# Fitting a minibinder to a Brevibacillus DUF1934 protein

How can a helical binder cover a hydrophobic patch while satisfying the polar groups beside it? This site on a DUF1934 domain-containing protein from Brevibacillus is built mostly of strands, and it mixes aromatic and aliphatic side chains with charges, hydroxyls and exposed backbone.

Target sequence: MQDVLLDLHSKQRSGGQLEEVTQRYHSKAVAKPSGWFFSYHESIGDVGEVRTVLKISDAEVTILRQGSLEMKQRFQSGVSTESIYHSPFGRFRMKVHTRRMQVTKEGNRPTAVDISYQLWLNDAYVGEVDLAFQLDWR

Starting minibinder, 86 residues: MSEELKRKVDEIISEYKRLREEGKLTSEDAIEILKRFAEVYRRYGTNKELREDVLAFYFMALASKGRAFGIVRALVEMIEKWLEEE

A model of the two together, with the target as the first chain:
Amino acid sequence: MQDVLLDLHSKQRSGGQLEEVTQRYHSKAVAKPSGWFFSYHESIGDVGEVRTVLKISDAEVTILRQGSLEMKQRFQSGVSTESIYHSPFGRFRMKVHTRRMQVTKEGNRPTAVDISYQLWLNDAYVGEVDLAFQLDWR
Amino acid sequence: MSEELKRKVDEIISEYKRLREEGKLTSEDAIEILKRFAEVYRRYGTNKELREDVLAFYFMALASKGRAFGIVRALVEMIEKWLEEE
Repeated sequence: MQDVLLDLHSKQRSGGQLEEVTQRYHSKAVAKPSGWFFSYHESIGDVGEVRTVLKISDAEVTILRQGSLEMKQRFQSGVSTESIYHSPFGRFRMKVHTRRMQVTKEGNRPTAVDISYQLWLNDAYVGEVDLAFQLDWR
Repeated sequence: MSEELKRKVDEIISEYKRLREEGKLTSEDAIEILKRFAEVYRRYGTNKELREDVLAFYFMALASKGRAFGIVRALVEMIEKWLEEE
């Protein structure tokens, strides 16, 4: 396993309002036949501690959270995906339509992921999100 | 929906709309509003599905690291439709 700094810049637009968040994580990276896996830890407010895996392949990016919150978000350009996630209070449906997903590589290693998507929660439209991951290989 | 639940929900909606209209709604305010809805529906709500939806919106905002404006707007719209059905 290799140490990789993971910078995440996310933007959300809803009704003319913009929210931005920047986070930095110390991840462990592993290459497998199916793609690269980046594992890191998150603290999420009242939810608690979560272990997160970012999986990157040429056609698909997945964010998997496990622990105090269990959820899976799958992104593939031009594709709508639905997932059910579980919280301490019940389960509910999240729909994602990926407008664009792009993986940037140096050699065989991903160095950036850019995702634009639309989000629905239990059929209610939430807004549009841009995610930008930067992977700093040491 | 009980009269206590309706009164408390109307108070929260009014506060949200006031902050939004005044241009003073922060992401922290949006998260607090979602939390207040979750607490009110947990305590006074009898409709299980609506109670779970309210909690789901709150957890999504937490999982989004405070990106909450779209989430709180969507929840208020959903609640207003439920109130109209009564």

The binder meets the target mainly through helix 3, helix 4 and the loop between them. Each trial changes the current lead, initially the starting design, and is compared with it. All structures and binding effects here come from computation, not experiment.

1. What does Ala56Leu + Arg73Phe do? The pair is expected to reduce affinity and is dropped. In helix 3, Leu56 keeps alanine's contact with target Phe92 and adds Gly90. In helix 4, Phe73 rests against target Gly15 but cannot make arginine's hydrogen bonds to Ser14 and the Val126 backbone. That polar loss is a plausible cause, though the changes are not tested separately.

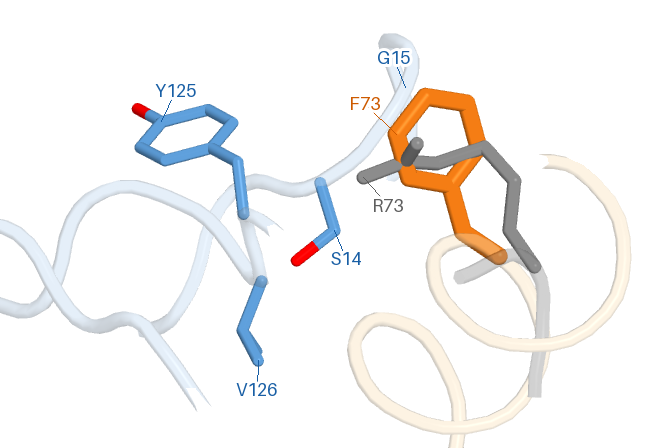
Arg73Phe, with the old side chain gray, the new one orange, and target Ser14, Gly15, Tyr125 and Val126 blue. These views use one predicted model apiece and draw its polar contacts as dashes; the description keeps to bonds found in a majority of the models.

2. How does Gly70Tyr fare in helix 4? It comes out behind in the prediction. Glycine only grazes the target, whereas tyrosine lies against target Gln12, Ser14 and Val126 through Glu128, bonding to the Glu128 backbone. However, binder Arg73 loses its bond to target Val126, and binder Arg67 leaves target Glu19. The ring may crowd its neighbors, and glycine stays.

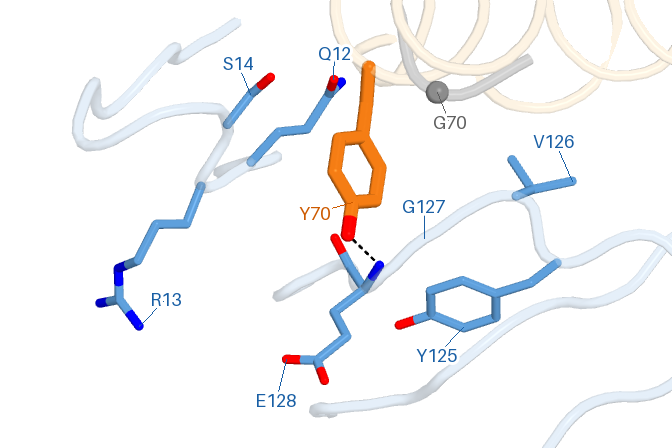
Gly70Tyr beside target Gln12, Ser14, Val126, Gly127 and Glu128.

3. What follows from Tyr58Ala in helix 3? Predicted binding is about the same, so the current lead stands. Tyrosine only brushes target Asp46, and alanine makes no lasting contact. Packing shifts elsewhere, but the ring seems to contribute little in this design.

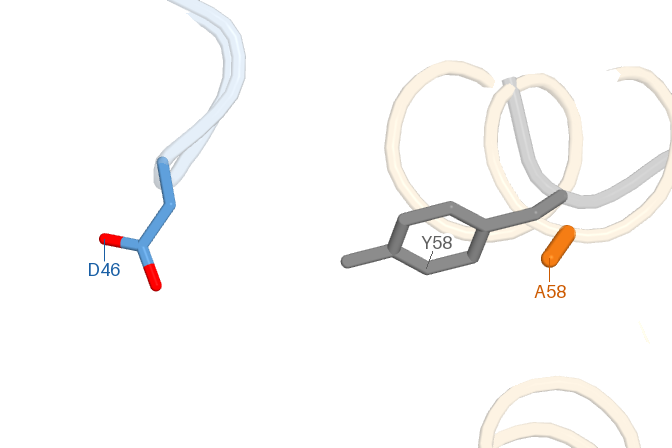
Tyr58Ala near target Asp46.

4. What happens with Arg73Tyr? The result is a predicted loss, and arginine is retained. Like phenylalanine, tyrosine settles against target Gly15 and gives up the bonds to Ser14 and the Val126 backbone. Because this change comes alone, it is firmer evidence that these polar groups suit arginine's long, flexible hydrogen-bond donor better than a ring.

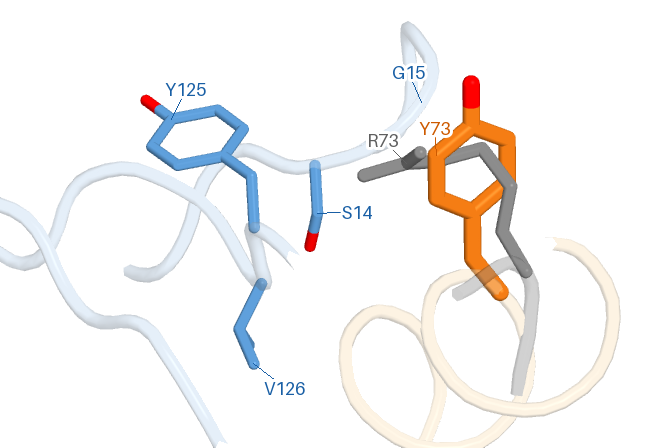
Arg73Tyr with target Ser14, Gly15, Tyr125 and Val126.

5. Does Phe57Leu in helix 3 alter binding? The prediction hardly moves, and the change is not kept. Phenylalanine touches target Leu121 and Ala124, while leucine meets Phe92 instead. Binder Arg67 also trades some packing for a hydrogen bond to target Tyr117. The hydrophobic patch apparently offers a resting place for either nonpolar side chain.

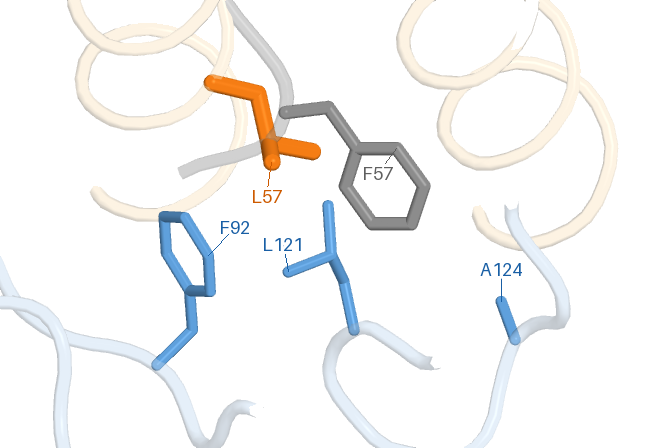
Phe57Leu among target Phe92, Leu121 and Ala124.

6. Where does Tyr58Val + Arg73Pro leave the design? It falls behind in the prediction and is set aside. No reliable bound arrangement emerges, so contacts cannot explain the result. Proline lacks the groups that arginine offers target Ser14 and Val126, and it can disrupt a helix. Valine also favors helices poorly, so either change could contribute.

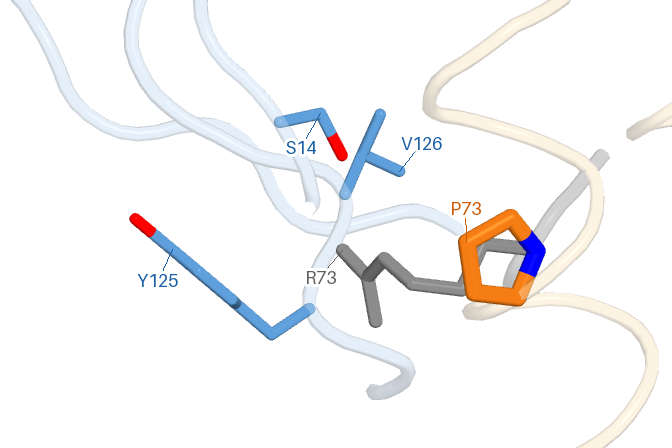
Arg73Pro with target Ser14, Tyr125 and Val126.

7. What is the effect of Lys65Pro in the connecting loop? It brings a large predicted gain and becomes the current lead. Lysine touches target Val21, forms a salt bridge with Glu42 and bonds to the Ser43 backbone. Proline gives up those polar links, sits against target Val21 and Gln23, and accepts a backbone hydrogen bond from Ser10. Elsewhere, the backbone of binder Leu25 gains a bond to target Gln17. Proline's ring may hold the loop in a shape that fits the strands, outweighing a salt bridge that must compete with water.

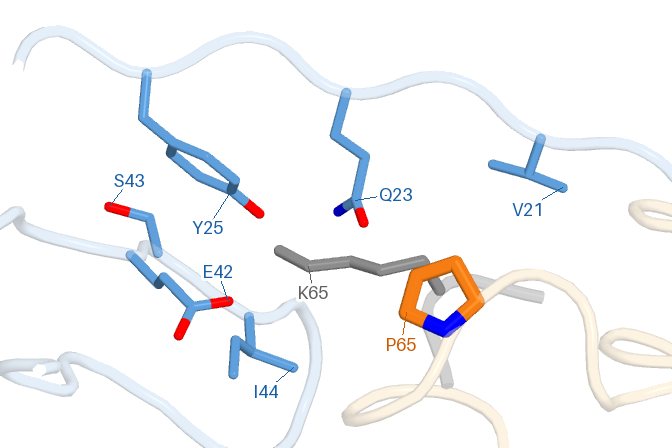
Lys65Pro beside target Val21, Gln23, Glu42 and Ser43.

8. How does Met60Phe + Ala63Gly compare? This helix 3 pair is level in the prediction and is not carried forward. Phe60 keeps methionine's contacts with target Tyr85, Phe92, Met94 and Leu121 and also reaches Leu119. Gly63 preserves the backbone bond to target Arg65. Any benefit from fuller packing may be offset by glycine's flexibility or by contacts lost at binder Phe57 and Ile71.

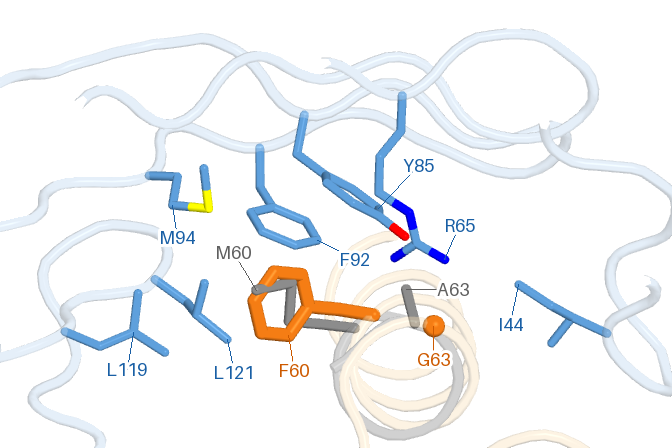
Met60Phe + Ala63Gly with target Arg65, Tyr85, Phe92, Met94, Leu119 and Leu121.

9. What does Phe69Ile do in helix 4? It is predicted to diminish binding, so phenylalanine stays. Isoleucine retains contact with target Gln17 and Glu19, including the backbone bond to Glu19, but no longer reaches Leu18. Binder Pro65 also parts from target Gln23. Despite new hydrogen bonds elsewhere, the shorter, branched side chain seems to cover this strand less well than a ring.

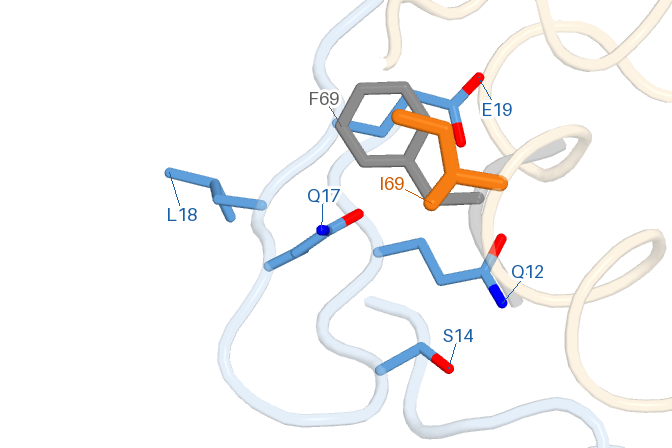
Phe69Ile along target Gln17, Leu18 and Glu19.

10. What comes of Arg67Leu in the loop? Expected affinity is essentially unchanged, and the current lead holds. Leucine keeps arginine's contact with target Val129 but loses its hydrogen bond to Tyr117, while several helix 3 contacts rearrange. The nonpolar stem of arginine may matter more here than its charged tip.

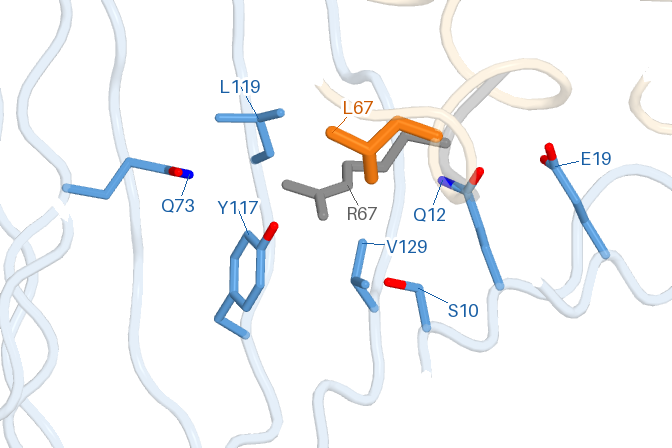
Arg67Leu near target Gln12, Tyr117 and Val129.

11. How does the design respond to Leu19His + Gly66Thr? It suffers a large predicted loss, and both changes are discarded. In helix 1, Leu19 only skims target Gln17, and histidine finds no stable partner. In the loop, Gly66 lies lightly along the target around Ser10, Gln12 and Glu19, whereas threonine presses against Ser10. Binder Ser27, Tyr58 and Phe59 all lose contacts. A branched side chain may distort the close-fitting loop, although histidine could also disturb the fold.

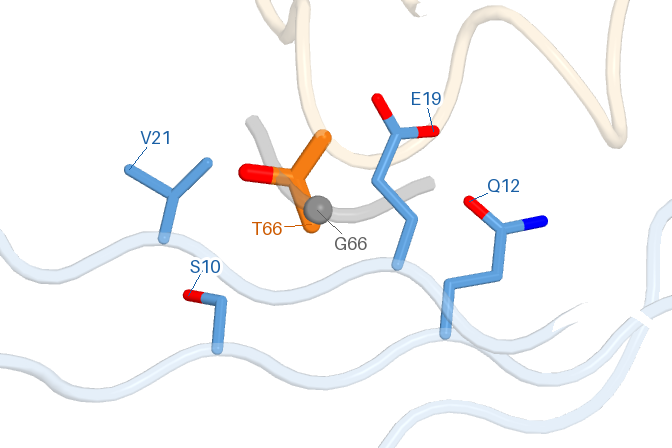
Gly66Thr facing target Ser10, Gln12, Glu19 and Val21.

12. And what of Leu19Arg + Ser27Asp? This pair is expected to reduce affinity sharply and is rejected. Arg19 makes no sustained target contact. In helix 2, Ser27 hydrogen-bonds to target Glu19, but aspartate scarcely meets it, and the backbones of binder Ala68 and Phe69 lose their bonds to that glutamate too. Repulsion between the two carboxylates is a likely explanation, though the aspartate is never tested alone.

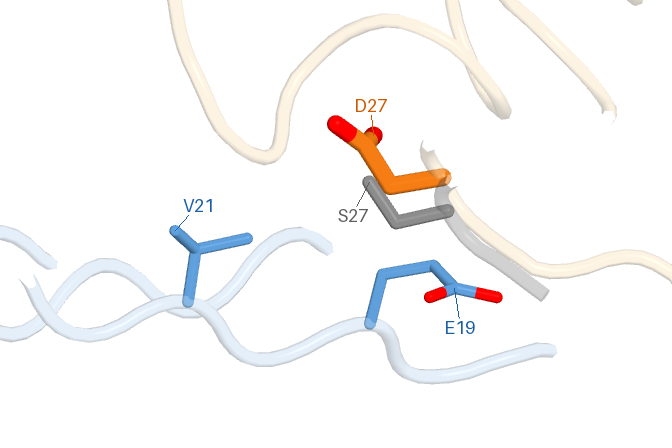
Ser27Asp near target Glu19 and Val21.

13. What does Phe59Ser + Met60Phe yield in helix 3? It comes out ahead in the prediction and becomes the current lead. Ser59 gives up phenylalanine's contacts with target Asp46, Val47 and Pro88, keeps Phe89 and hydrogen-bonds to Tyr85. Phe60 adds target Met71 and Leu119 to methionine's partners, and its backbone also bonds to Tyr85. Since Met60Phe gives no predicted gain alongside Ala63Gly, serine may help directly or may give the neighboring ring room to settle. Neither change is isolated, so the credit belongs to the pair.

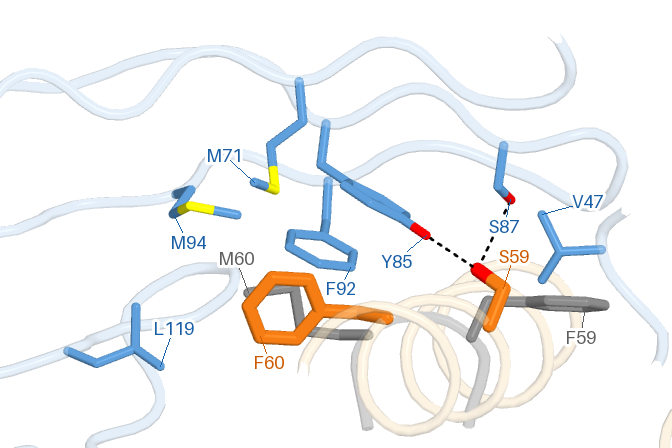
Phe59Ser + Met60Phe among target Val47, Met71, Tyr85, Phe92, Met94 and Leu119.

14. How does Phe69Ile behave in this background? It again gives a predicted loss and is not adopted. Isoleucine holds target Gln17 and Glu19 but misses Leu18. This time binder Gly70 also loses its backbone bond to target Gln12, and binder Ile71 leaves target Val126. The missing Leu18 contact is common to both trials, which suggests that the ring's reach matters.

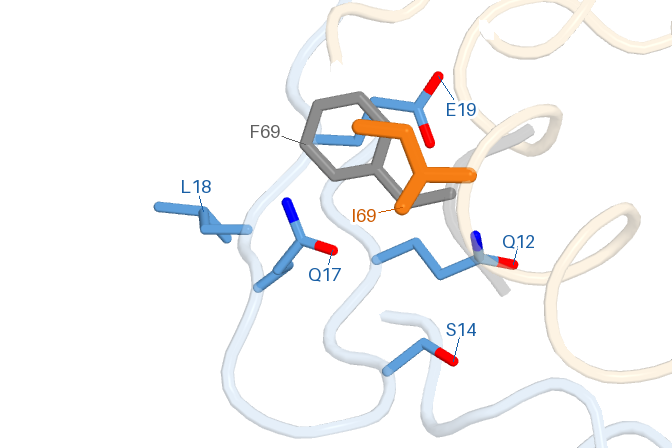
Phe69Ile with target Gln12, Gln17, Leu18 and Glu19.

15. Does Leu55Gly + Ala63Ser shift the balance in helix 3? The prediction is about even, so the current lead remains. Glycine loses most of leucine's contact with target Phe89. Ser63 keeps the backbone bond to target Arg65, touches Ile44 and adds a hydrogen bond to Tyr85. The effects may cancel, or both may simply be small.

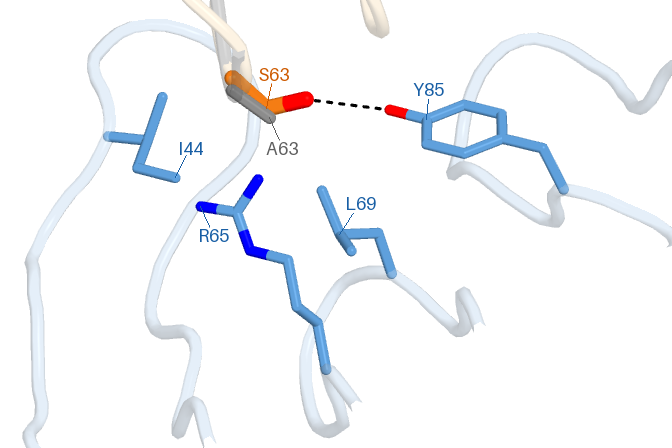
Ala63Ser beside target Ile44, Arg65, Leu69 and Tyr85.

16. What results from Phe37Leu + Arg67Leu? Modelled binding stays much the same, and the pair is not kept. Neither side chain at position 37, in helix 2, steadily engages the target. Leu67 keeps contact with target Val129 and adds Gln12, while binder Ile71 slips off target Val126. Again the charge at position 67 appears dispensable.

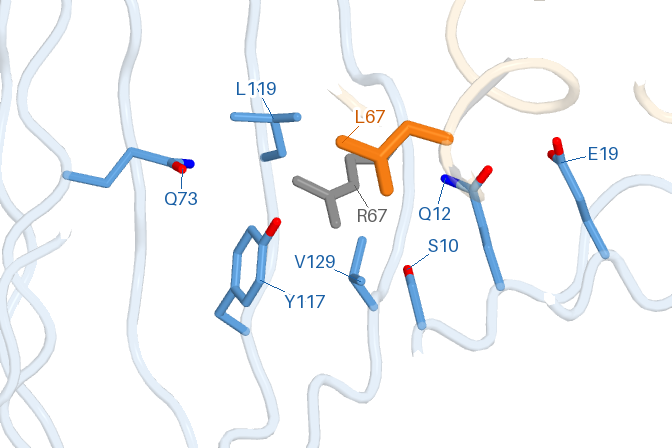
Arg67Leu with target Ser10, Gln12, Tyr117 and Val129.

The best design overall carries Phe59Ser + Met60Phe + Lys65Pro. It is predicted to bind far better than the start, and its interface is modelled with confidence.

Final sequence: MSEELKRKVDEIISEYKRLREEGKLTSEDAIEILKRFAEVYRRYGTNKELREDVLAFYSFALASPGRAFGIVRALVEMIEKWLEEE

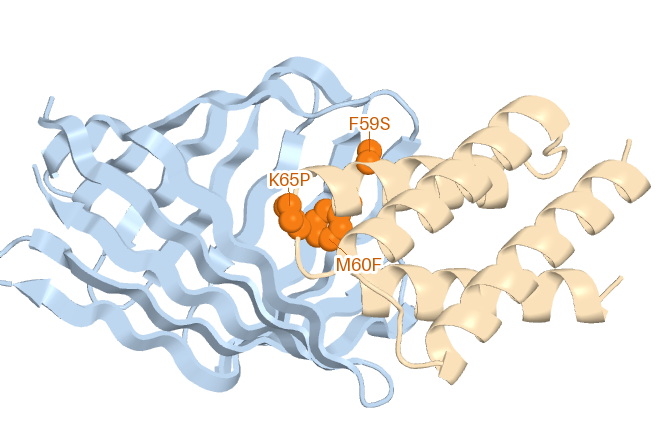
The final complex, with the target pale blue, the binder pale orange and the side chains that differ from the start as orange spheres.

What, then, does this target want? At the hydrophobic patch, the predictions favor binder Phe60 among target Met71, Tyr85, Phe92, Met94, Leu119 and Leu121, paired with a small, polar Ser59 on the binder that bonds to target Tyr85. In the binder's loop they favor proline at position 65, lying against target Val21 and Gln23.

Along the more polar strands, they favor keeping the binder's Phe69 ring across target Gln17 to Glu19, and binder Arg73 within reach of target Ser14 and the backbone of Tyr125 and Val126. Target Glu19 appears to be an anchor, held by binder Ser27 and the backbone of Ala68 and Phe69. Binder positions 57 and 67 accept leucine, and 58 accepts alanine, with little predicted effect where tested.

The predictions argue against a bulky ring at binder position 70, isoleucine at 69 and an aromatic replacement at 73. Less certainly, because the evidence comes from paired changes, they also disfavor a negative charge at 27 and a branched side chain at 66.